# Reading the interface of a minibinder, swap by swap

The starting design is a 94-residue minibinder that sets its second helix, first strand and nearby loops against a putative gamma-glutamylcyclotransferase from Sordariomycetes. Every structure and outcome here comes from computational prediction, with no measurement of binding.

Target sequence: MGDIKGDQSETRTAFFYGTLMEPQVFYSVCYSNKDPSEDIKKRHTFHPAILHGYSRRRVRHAAYPGMTEEAGHSVRGALVTGITRANLELLDYFEGSSYDRRVVRPKLLAHVGDDKGEGNVEGEQVITESYVYLDKESLEDKEWDFEEFRREKLKTWTRAGYVFEDCDPGDVATVSAGV

Starting binder: SKNLSSEEFDAWIASVVSRMAEFGKKRFHPLSSITKEFFRGIMIEAERNGVLGDVYQTLEETTLYLKNKKTGERYRIEFWYDENGNAVIKVYKL

Predicted starting complex, target first:
Amino acid sequence: MGDIKGDQSETRTAFFYGTLMEPQVFYSVCYSNKDPSEDIKKRHTFHPAILHGYSRRRVRHAAYPGMTEEAGHSVRGALVTGITRANLELLDYFEGSSYDRRVVRPKLLAHVGDDKGEGNVEGEQVITESYVYLDKESLEDKEWDFEEFRREKLKTWTRAGYVFEDCDPGDVATVSAGV
Amino acid sequence: SKNLSSEEFDAWIASVVSRMAEFGKKRFHPLSSITKEFFRGIMIEAERNGVLGDVYQTLEETTLYLKNKKTGERYRIEFWYDENGNAVIKVYKL
């Protein structure tokens, strides 16, 4: 009888730091279904992780971030497992030519601290890949704070002291672009 | 950057909406690089035309906020796909 153990040797991992940290986004890209069967969901785990020596900054004129090498900075993200060759082909297409898939060495987080990283307990370092943004000149100086976004999941457009009457902030979810 | 009259701004908005409608026929994933590059191109064009822009993107929707710096006129433009995969574009003059 055919054994699936060989399929385990054919999977890989990746480190995501943008909207692909959200399982619904990952499933939508890889399976064309944000809520696939439990059999599909069980193929993947999403582990909190941190990557040192990189920064995550907003792409100018965009809502999404790019990650680049930068000493003294760190990026909180997720290590995703069970990625097949077919999954990776779709992810590469999804990310496009503005990003390059490169080897990175994040550490798994045994405990996730606060939004400043205080209280993080780092565990095993993993050799994996991530999508590094190529055009550093297109990145804003301000670091992109994904953890703040997660805490404010229903935050909508509201300028200081000015509220548009035709907006419904309760139904709009803001999600950073997939990277 | 350019300064747009009220009429030029309305024409530019109509051009944006027309391009979004044509783009939407292709049904690319809302967060794919192709979709991201399309809307980023619009935002770069906005800046060059003296239009203050902000963009929000979710798994299901892209929303543009565009303000003509010269006149103060504002638009909100929403873009999403309905249950049949057809692009829906809604334009609100604020």

In the loop before helix 2, binder His29 hydrogen-bonds to target Ser28, and binder Leu31 rests against target Thr19, Val25 and Phe94. Binder Ser33 begins the helix with a backbone hydrogen bond to target Phe94. Further along, binder Arg40, Met43, Ile44 and Glu47 surround target His61. Binder Asp54 and Glu60 form salt bridges with target Arg58 and Lys34, respectively.

Each step makes swaps in the parent, the best binder so far.

## Step 1: R76K + Y92W + L94P

These swaps leave predicted binding about the same, so the parent stays. The pose shifts, but none of the three positions holds a steady contact with the target before or after.

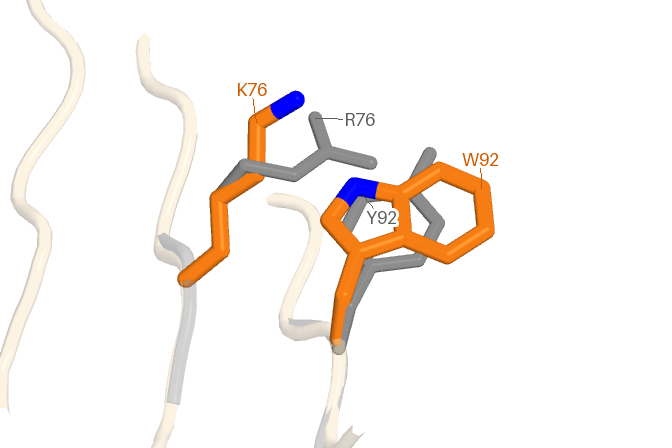
Y92W and R76K, with the old binder overlaid on the new pose, old side chains gray and new ones orange; target residues, blue in close-ups, are too distant to appear. Each close-up shows one of several predicted models, with close polar atoms joined by dashes; the discussion ignores those that don't recur across predictions.

## Step 2: F28E + S33A + R74K

This trio is predicted to strengthen binding and becomes the parent. Binder Ala33 keeps the backbone bond to target Phe94, giving up serine's additional hydrogen bond and its contact with target Glu95, so the hydroxyl appears dispensable. Binder Glu28 and Lys74 only graze target Tyr93 and Asp166, respectively. The pose also shifts, and no single contact explains the gain.

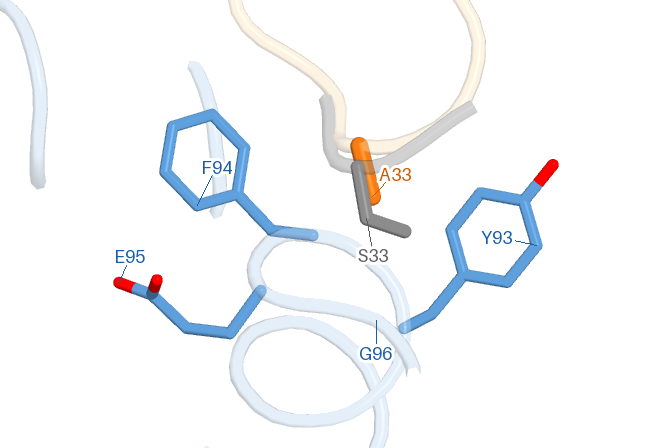
S33A beside target Tyr93, Phe94, Glu95 and Gly96.

## Step 3: L31Q + A33R + K93N

Binding is predicted to weaken sharply, and the swaps are dropped. Binder Gln31 still meets target Phe94 but loses target Val25, plausibly because an amide suits this hydrophobic patch less well than leucine. Binder Arg33 lies against target Gly96 without the backbone bond to Phe94, and binder Asn93 lacks the backbone bond that lysine makes to target Asp171. Any of these losses could contribute.

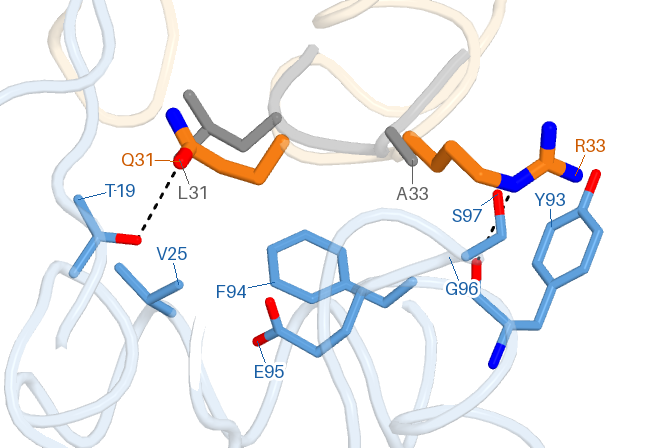
A33R and L31Q, with target residues including Val25, Phe94 and Gly96.

## Step 4: K36D + L59P + E61K

Together these are predicted to weaken binding greatly, and the parent stands. In the parent, binder Lys36 lies against target Tyr64, binder Leu59 against target Gln24, Val25, Ser28 and Lys34, and binder Glu61 just reaches target Trp157. The variant cannot be placed reliably, so its contacts are unknown. Two charge reversals and a backbone-restricting proline are all possible causes.

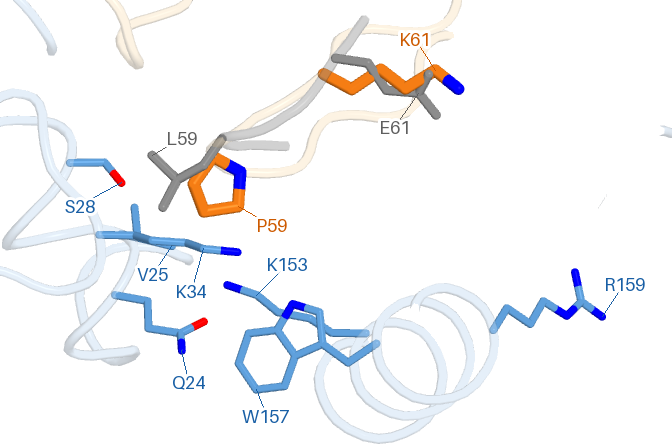
L59P and E61K, with target residues including Gln24, Val25, Lys34 and Trp157.

## Step 5: E47M + L59P + L94I

The prediction is much weaker binding, so nothing carries forward. Binder Met47 still touches target His61 but lacks glutamate's hydrogen bond. Binder Pro59 retains only target Val25 from leucine's broad footprint, while binder Ile94 preserves contact with target Cys167. The first two swaps are the likelier culprits, though neither is tested alone.

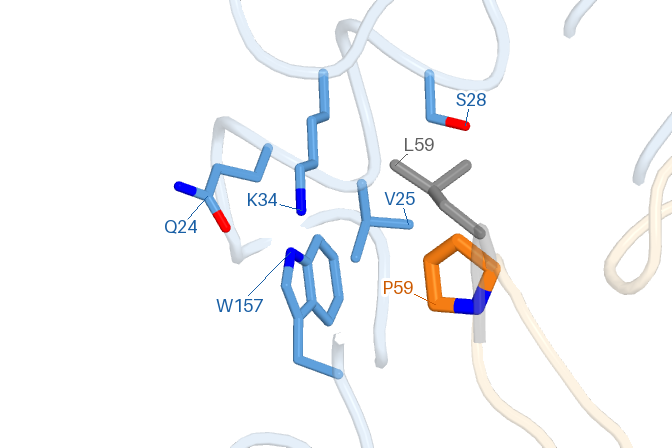
L59P with target Gln24, Val25, Ser28, Lys34 and Trp157.

## Step 6: I34W

Predicted binding is essentially unchanged, and the parent keeps Ile34. Binder Trp34 maintains the contact with target Tyr93 and adds a hydrogen bond to it. An extra bond need not bring a net benefit, since polar groups give up bonds to water to make it.

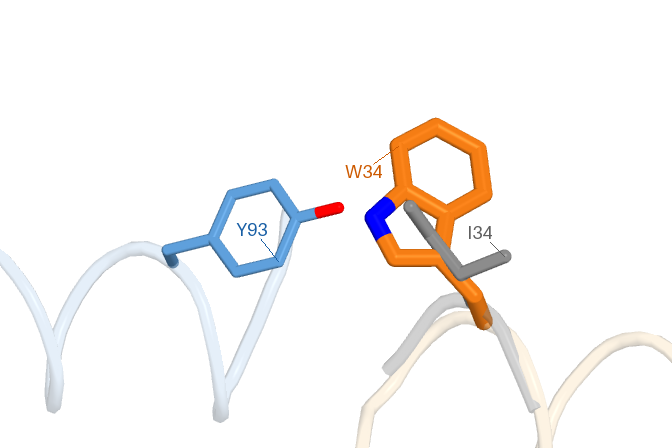
I34W next to target Tyr93.

## Step 7: A33I + K36Y + K90Y

This set is predicted to weaken binding severely and is discarded. No dependable pose emerges to explain why. In the parent, binder Ala33 bonds to the backbone of target Phe94, binder Lys36 meets target Tyr64, and binder Lys90 skims target Ala173. Branched isoleucine and bulky tyrosine might crowd the start of helix 2, but that is conjecture.

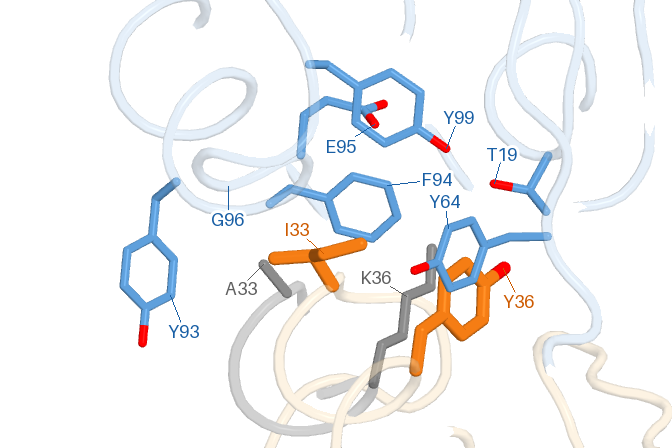
A33I and K36Y, with target residues including Tyr64, Phe94 and Glu95.

## Step 8: K25I + E47D + K90R

Much weaker binding is predicted, and the parent is retained. Binder Asp47, one carbon shorter than glutamate, loses the hydrogen bond to target His61 and hardly reaches it, suggesting that charge alone is insufficient. Binder positions 25 and 90 make little or no contact either way. The pose shifts, and although binder Lys36 gains contacts, the bonds from binder His29 to target Ser28 and binder Ala33 to target Phe94 disappear.

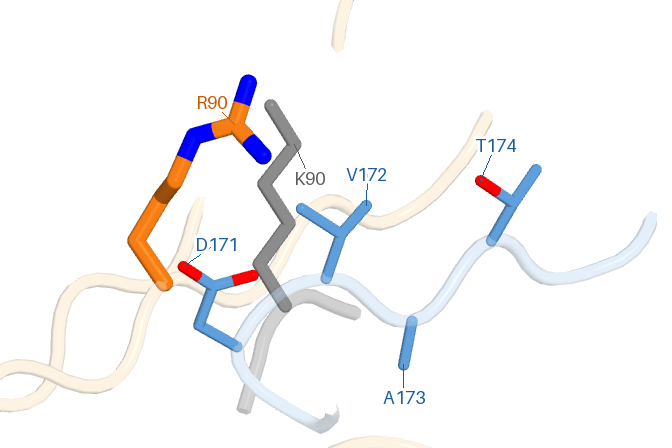
K90R with target Asp171, Val172, Ala173 and Thr174.

## Step 9: K36R

This single swap is predicted to strengthen binding and joins the parent. Binder Arg36 keeps lysine's contact with target Tyr64 and adds hydrogen bonds to the backbone of target Phe94 and Glu95. Both side chains are positive, so the gain probably comes from arginine's longer reach and its guanidinium group, which can donate to several carbonyls at once.

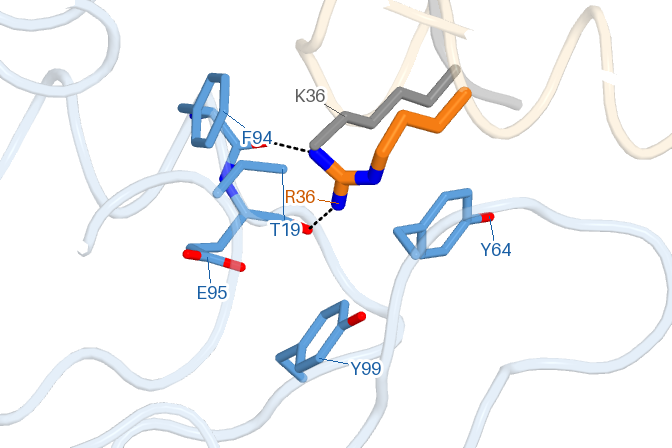
K36R among target Thr19, Tyr64, Phe94, Glu95 and Tyr99.

## Step 10: E28Y + I44V + R76F

These swaps are predicted to weaken binding and are left behind. In a shifted pose, binder Tyr28 meets target Glu165 and Asp166 instead of Tyr93, and its neighbours gain contacts too. Binder Val44 still touches target His61. However, binder positions 76 and 65 both lose target Phe164, and binder Leu59 loses target Lys34. The new contacts apparently fail to compensate.

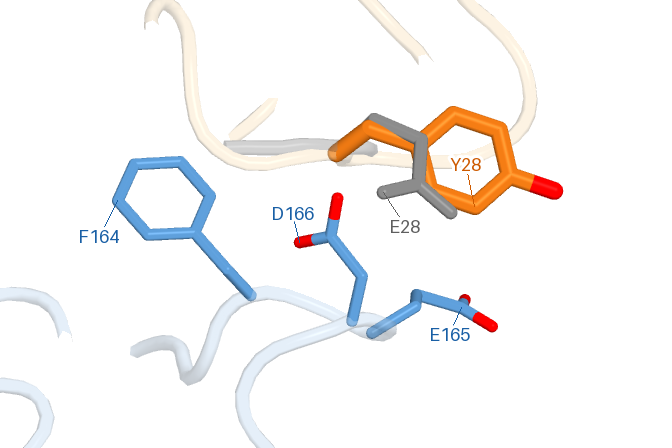
E28Y near target Phe164, Glu165 and Asp166, with the old binder overlaid on the new pose.

## Step 11: R36K + E37R + R40L

The combination is predicted to weaken binding substantially, leaving the parent in place. Returning to binder Lys36 removes the side-chain bonds to target Phe94 and Glu95. Binder Leu40 sits against target His61 and Ala62 but cannot replace arginine's hydrogen bond to the backbone of target Arg60. Binder position 37 stays peripheral. Losing backbone anchors at both 36 and 40 plausibly loosens the helix's hold.

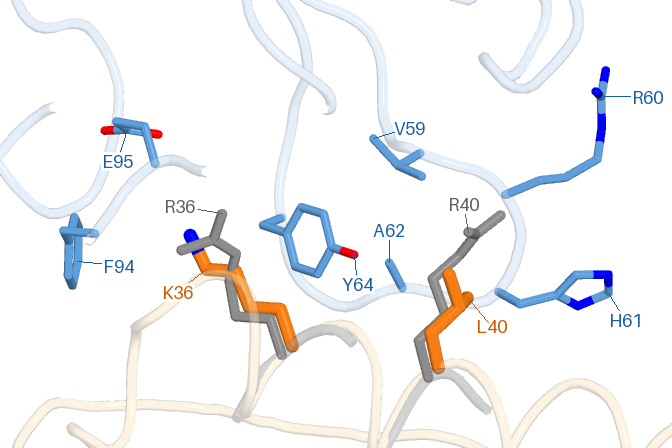
R40L and R36K, with target residues including Arg60, His61, Tyr64 and Phe94.

## Step 12: E60N

Predicted binding holds about level, and the swap is not adopted. Binder Asn60 loses the salt bridge to target Lys34, while binder Asp54 gains one with target Lys153 and several other contacts come and go. The original bridge is either of modest value or offset by this rearrangement.

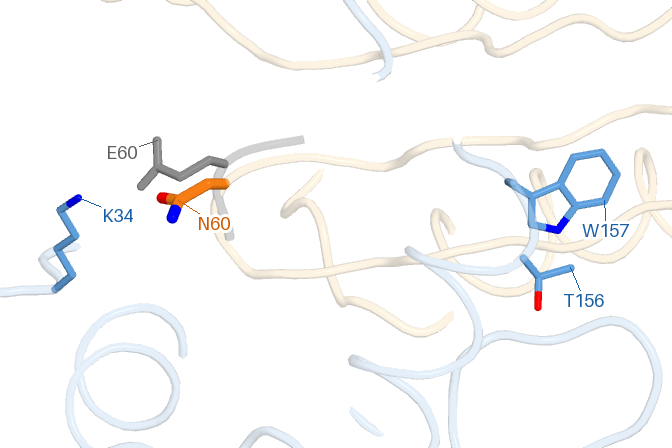
E60N with target Lys34, Thr156 and Trp157.

## Step 13: E47H + V55F + W80A

Here binding is predicted to weaken greatly, so the parent continues. Binder His47 touches target His61 without a hydrogen bond. The larger binder Phe55 keeps target Ala62 but loses Ala63, and binder Ala80 gives up tryptophan's contact with target Arg159. With the pose shifting as well, the blame cannot be apportioned.

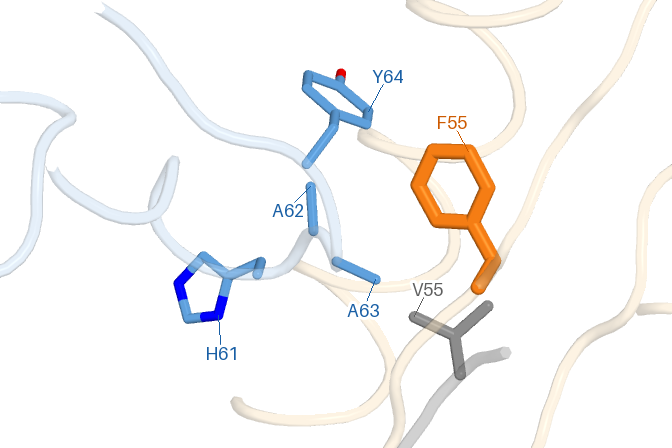
V55F beside target His61, Ala62, Ala63 and Tyr64.

## Step 14: R36M

On its own, this swap is predicted to weaken binding sharply, and Arg36 stays. Binder Met36 still lies against target Tyr64, but the bonds to the backbone of target Phe94 and Glu95 vanish and the pose moves. Lysine, methionine and arginine all reach that tyrosine, so arginine's advantage most likely lies in its hydrogen-bonding tip.

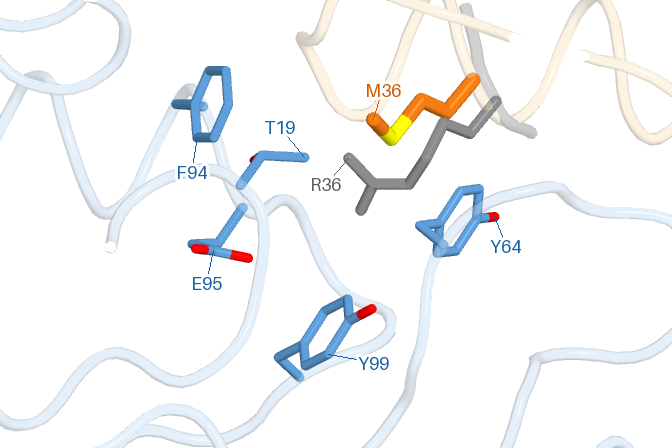
R36M among target Thr19, Tyr64, Phe94, Glu95 and Tyr99.

## Step 15: I34P + E61G + T63V

These three are predicted to strengthen binding and form the new parent. Binder Pro34 settles against target Tyr93, which isoleucine only brushes in the outgoing parent, and binder Glu28 also closes on that ring. Proline is often tolerated in a helix's first turn. Binder Gly61 largely releases target Trp157, while binder Val63 makes a contact with it that threonine lacks. Better nonpolar fit against both rings may explain the gain, though no swap is isolated.

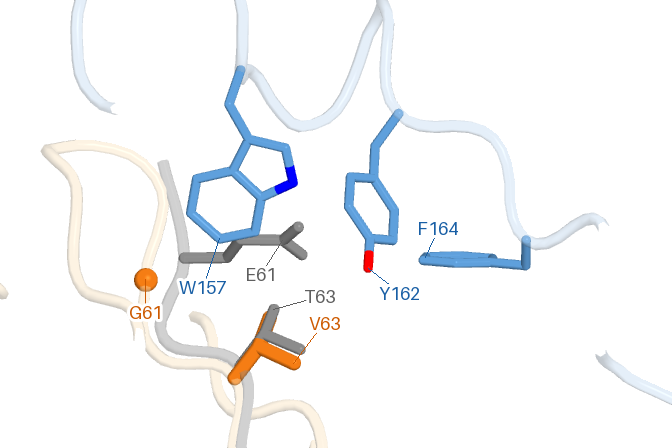
E61G and T63V with target Trp157, Tyr162 and Phe164.

## Step 16: K25S + A33M + E60W

Binding is predicted to weaken, and the swaps are set aside. Binder Met33 keeps the backbone bond to target Phe94 and adds contacts with Glu95 and Gly96. Binder Trp60 trades the salt bridge with target Lys34 for contact with target Trp157, and binder Ser25 loses a faint touch on target Gly178. Contacts with target Tyr93, Lys153 and Val175 are lost elsewhere, so the cost may be distributed.

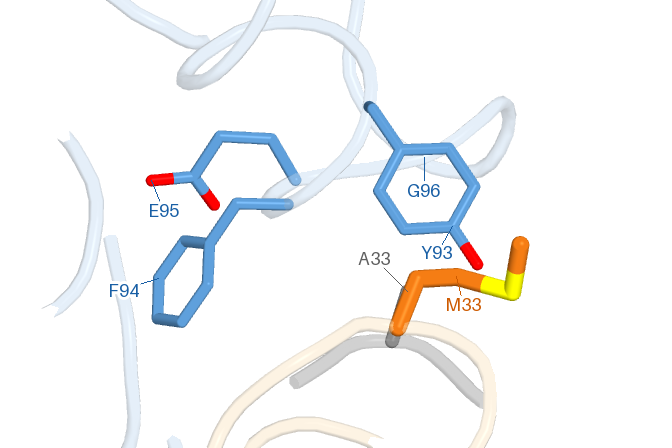
A33M beside target Tyr93, Phe94, Glu95 and Gly96.

## The best design: F28E + S33A + I34P + K36R + E61G + T63V + R74K

The design from step 15, which inherits the swaps of steps 2 and 9, is the best overall. It is predicted to bind much more strongly than the start, and its interface is modelled with confidence.

Final binder: SKNLSSEEFDAWIASVVSRMAEFGKKREHPLSAPTREFFRGIMIEAERNGVLGDVYQTLEGTVLYLKNKKTGEKYRIEFWYDENGNAVIKVYKL

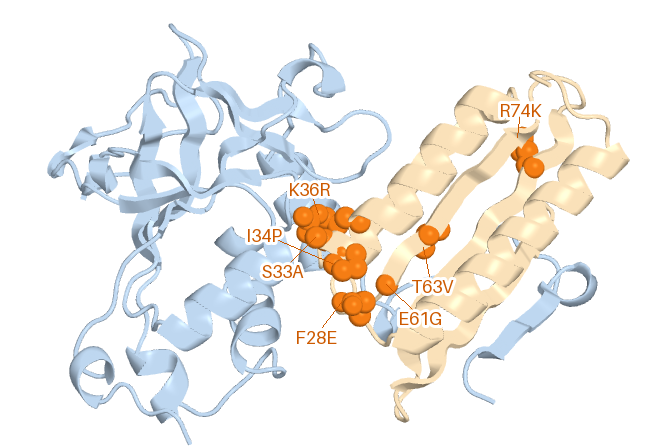
The final complex, with the target pale blue, the binder pale orange and side chains that differ from the start as orange spheres.

## What this target wants from a binder

The predictions favor a helix that hydrogen-bonds to the target's backbone. The clearest evidence is for arginine at binder position 36, which reaches target Phe94 and Glu95 and outperforms lysine and methionine in single swaps.

Combined swaps suggest, less firmly, keeping binder Arg40 for the backbone of target Arg60 and binder Glu47 for target His61. They also favor small Ala33 and compact Pro34 at the start of the binder's helix, although tryptophan is tolerated at 34. Aliphatic side chains suit the surrounding patches: binder Leu31 and Leu59 around target Val25, binder Val55 on target Ala62 and Ala63, and binder Val63 on target Trp157. In the final model, the binder's fourth strand also pairs with the backbone of target Ala173, Val175 and Ala177.

The predictions disfavor designs that remove the hydrogen bonds at binder positions 36, 40 or 47, enlarge 33 or 55, make 31 polar or put proline at 59. Apart from position 36, those warnings rest on swaps made in groups.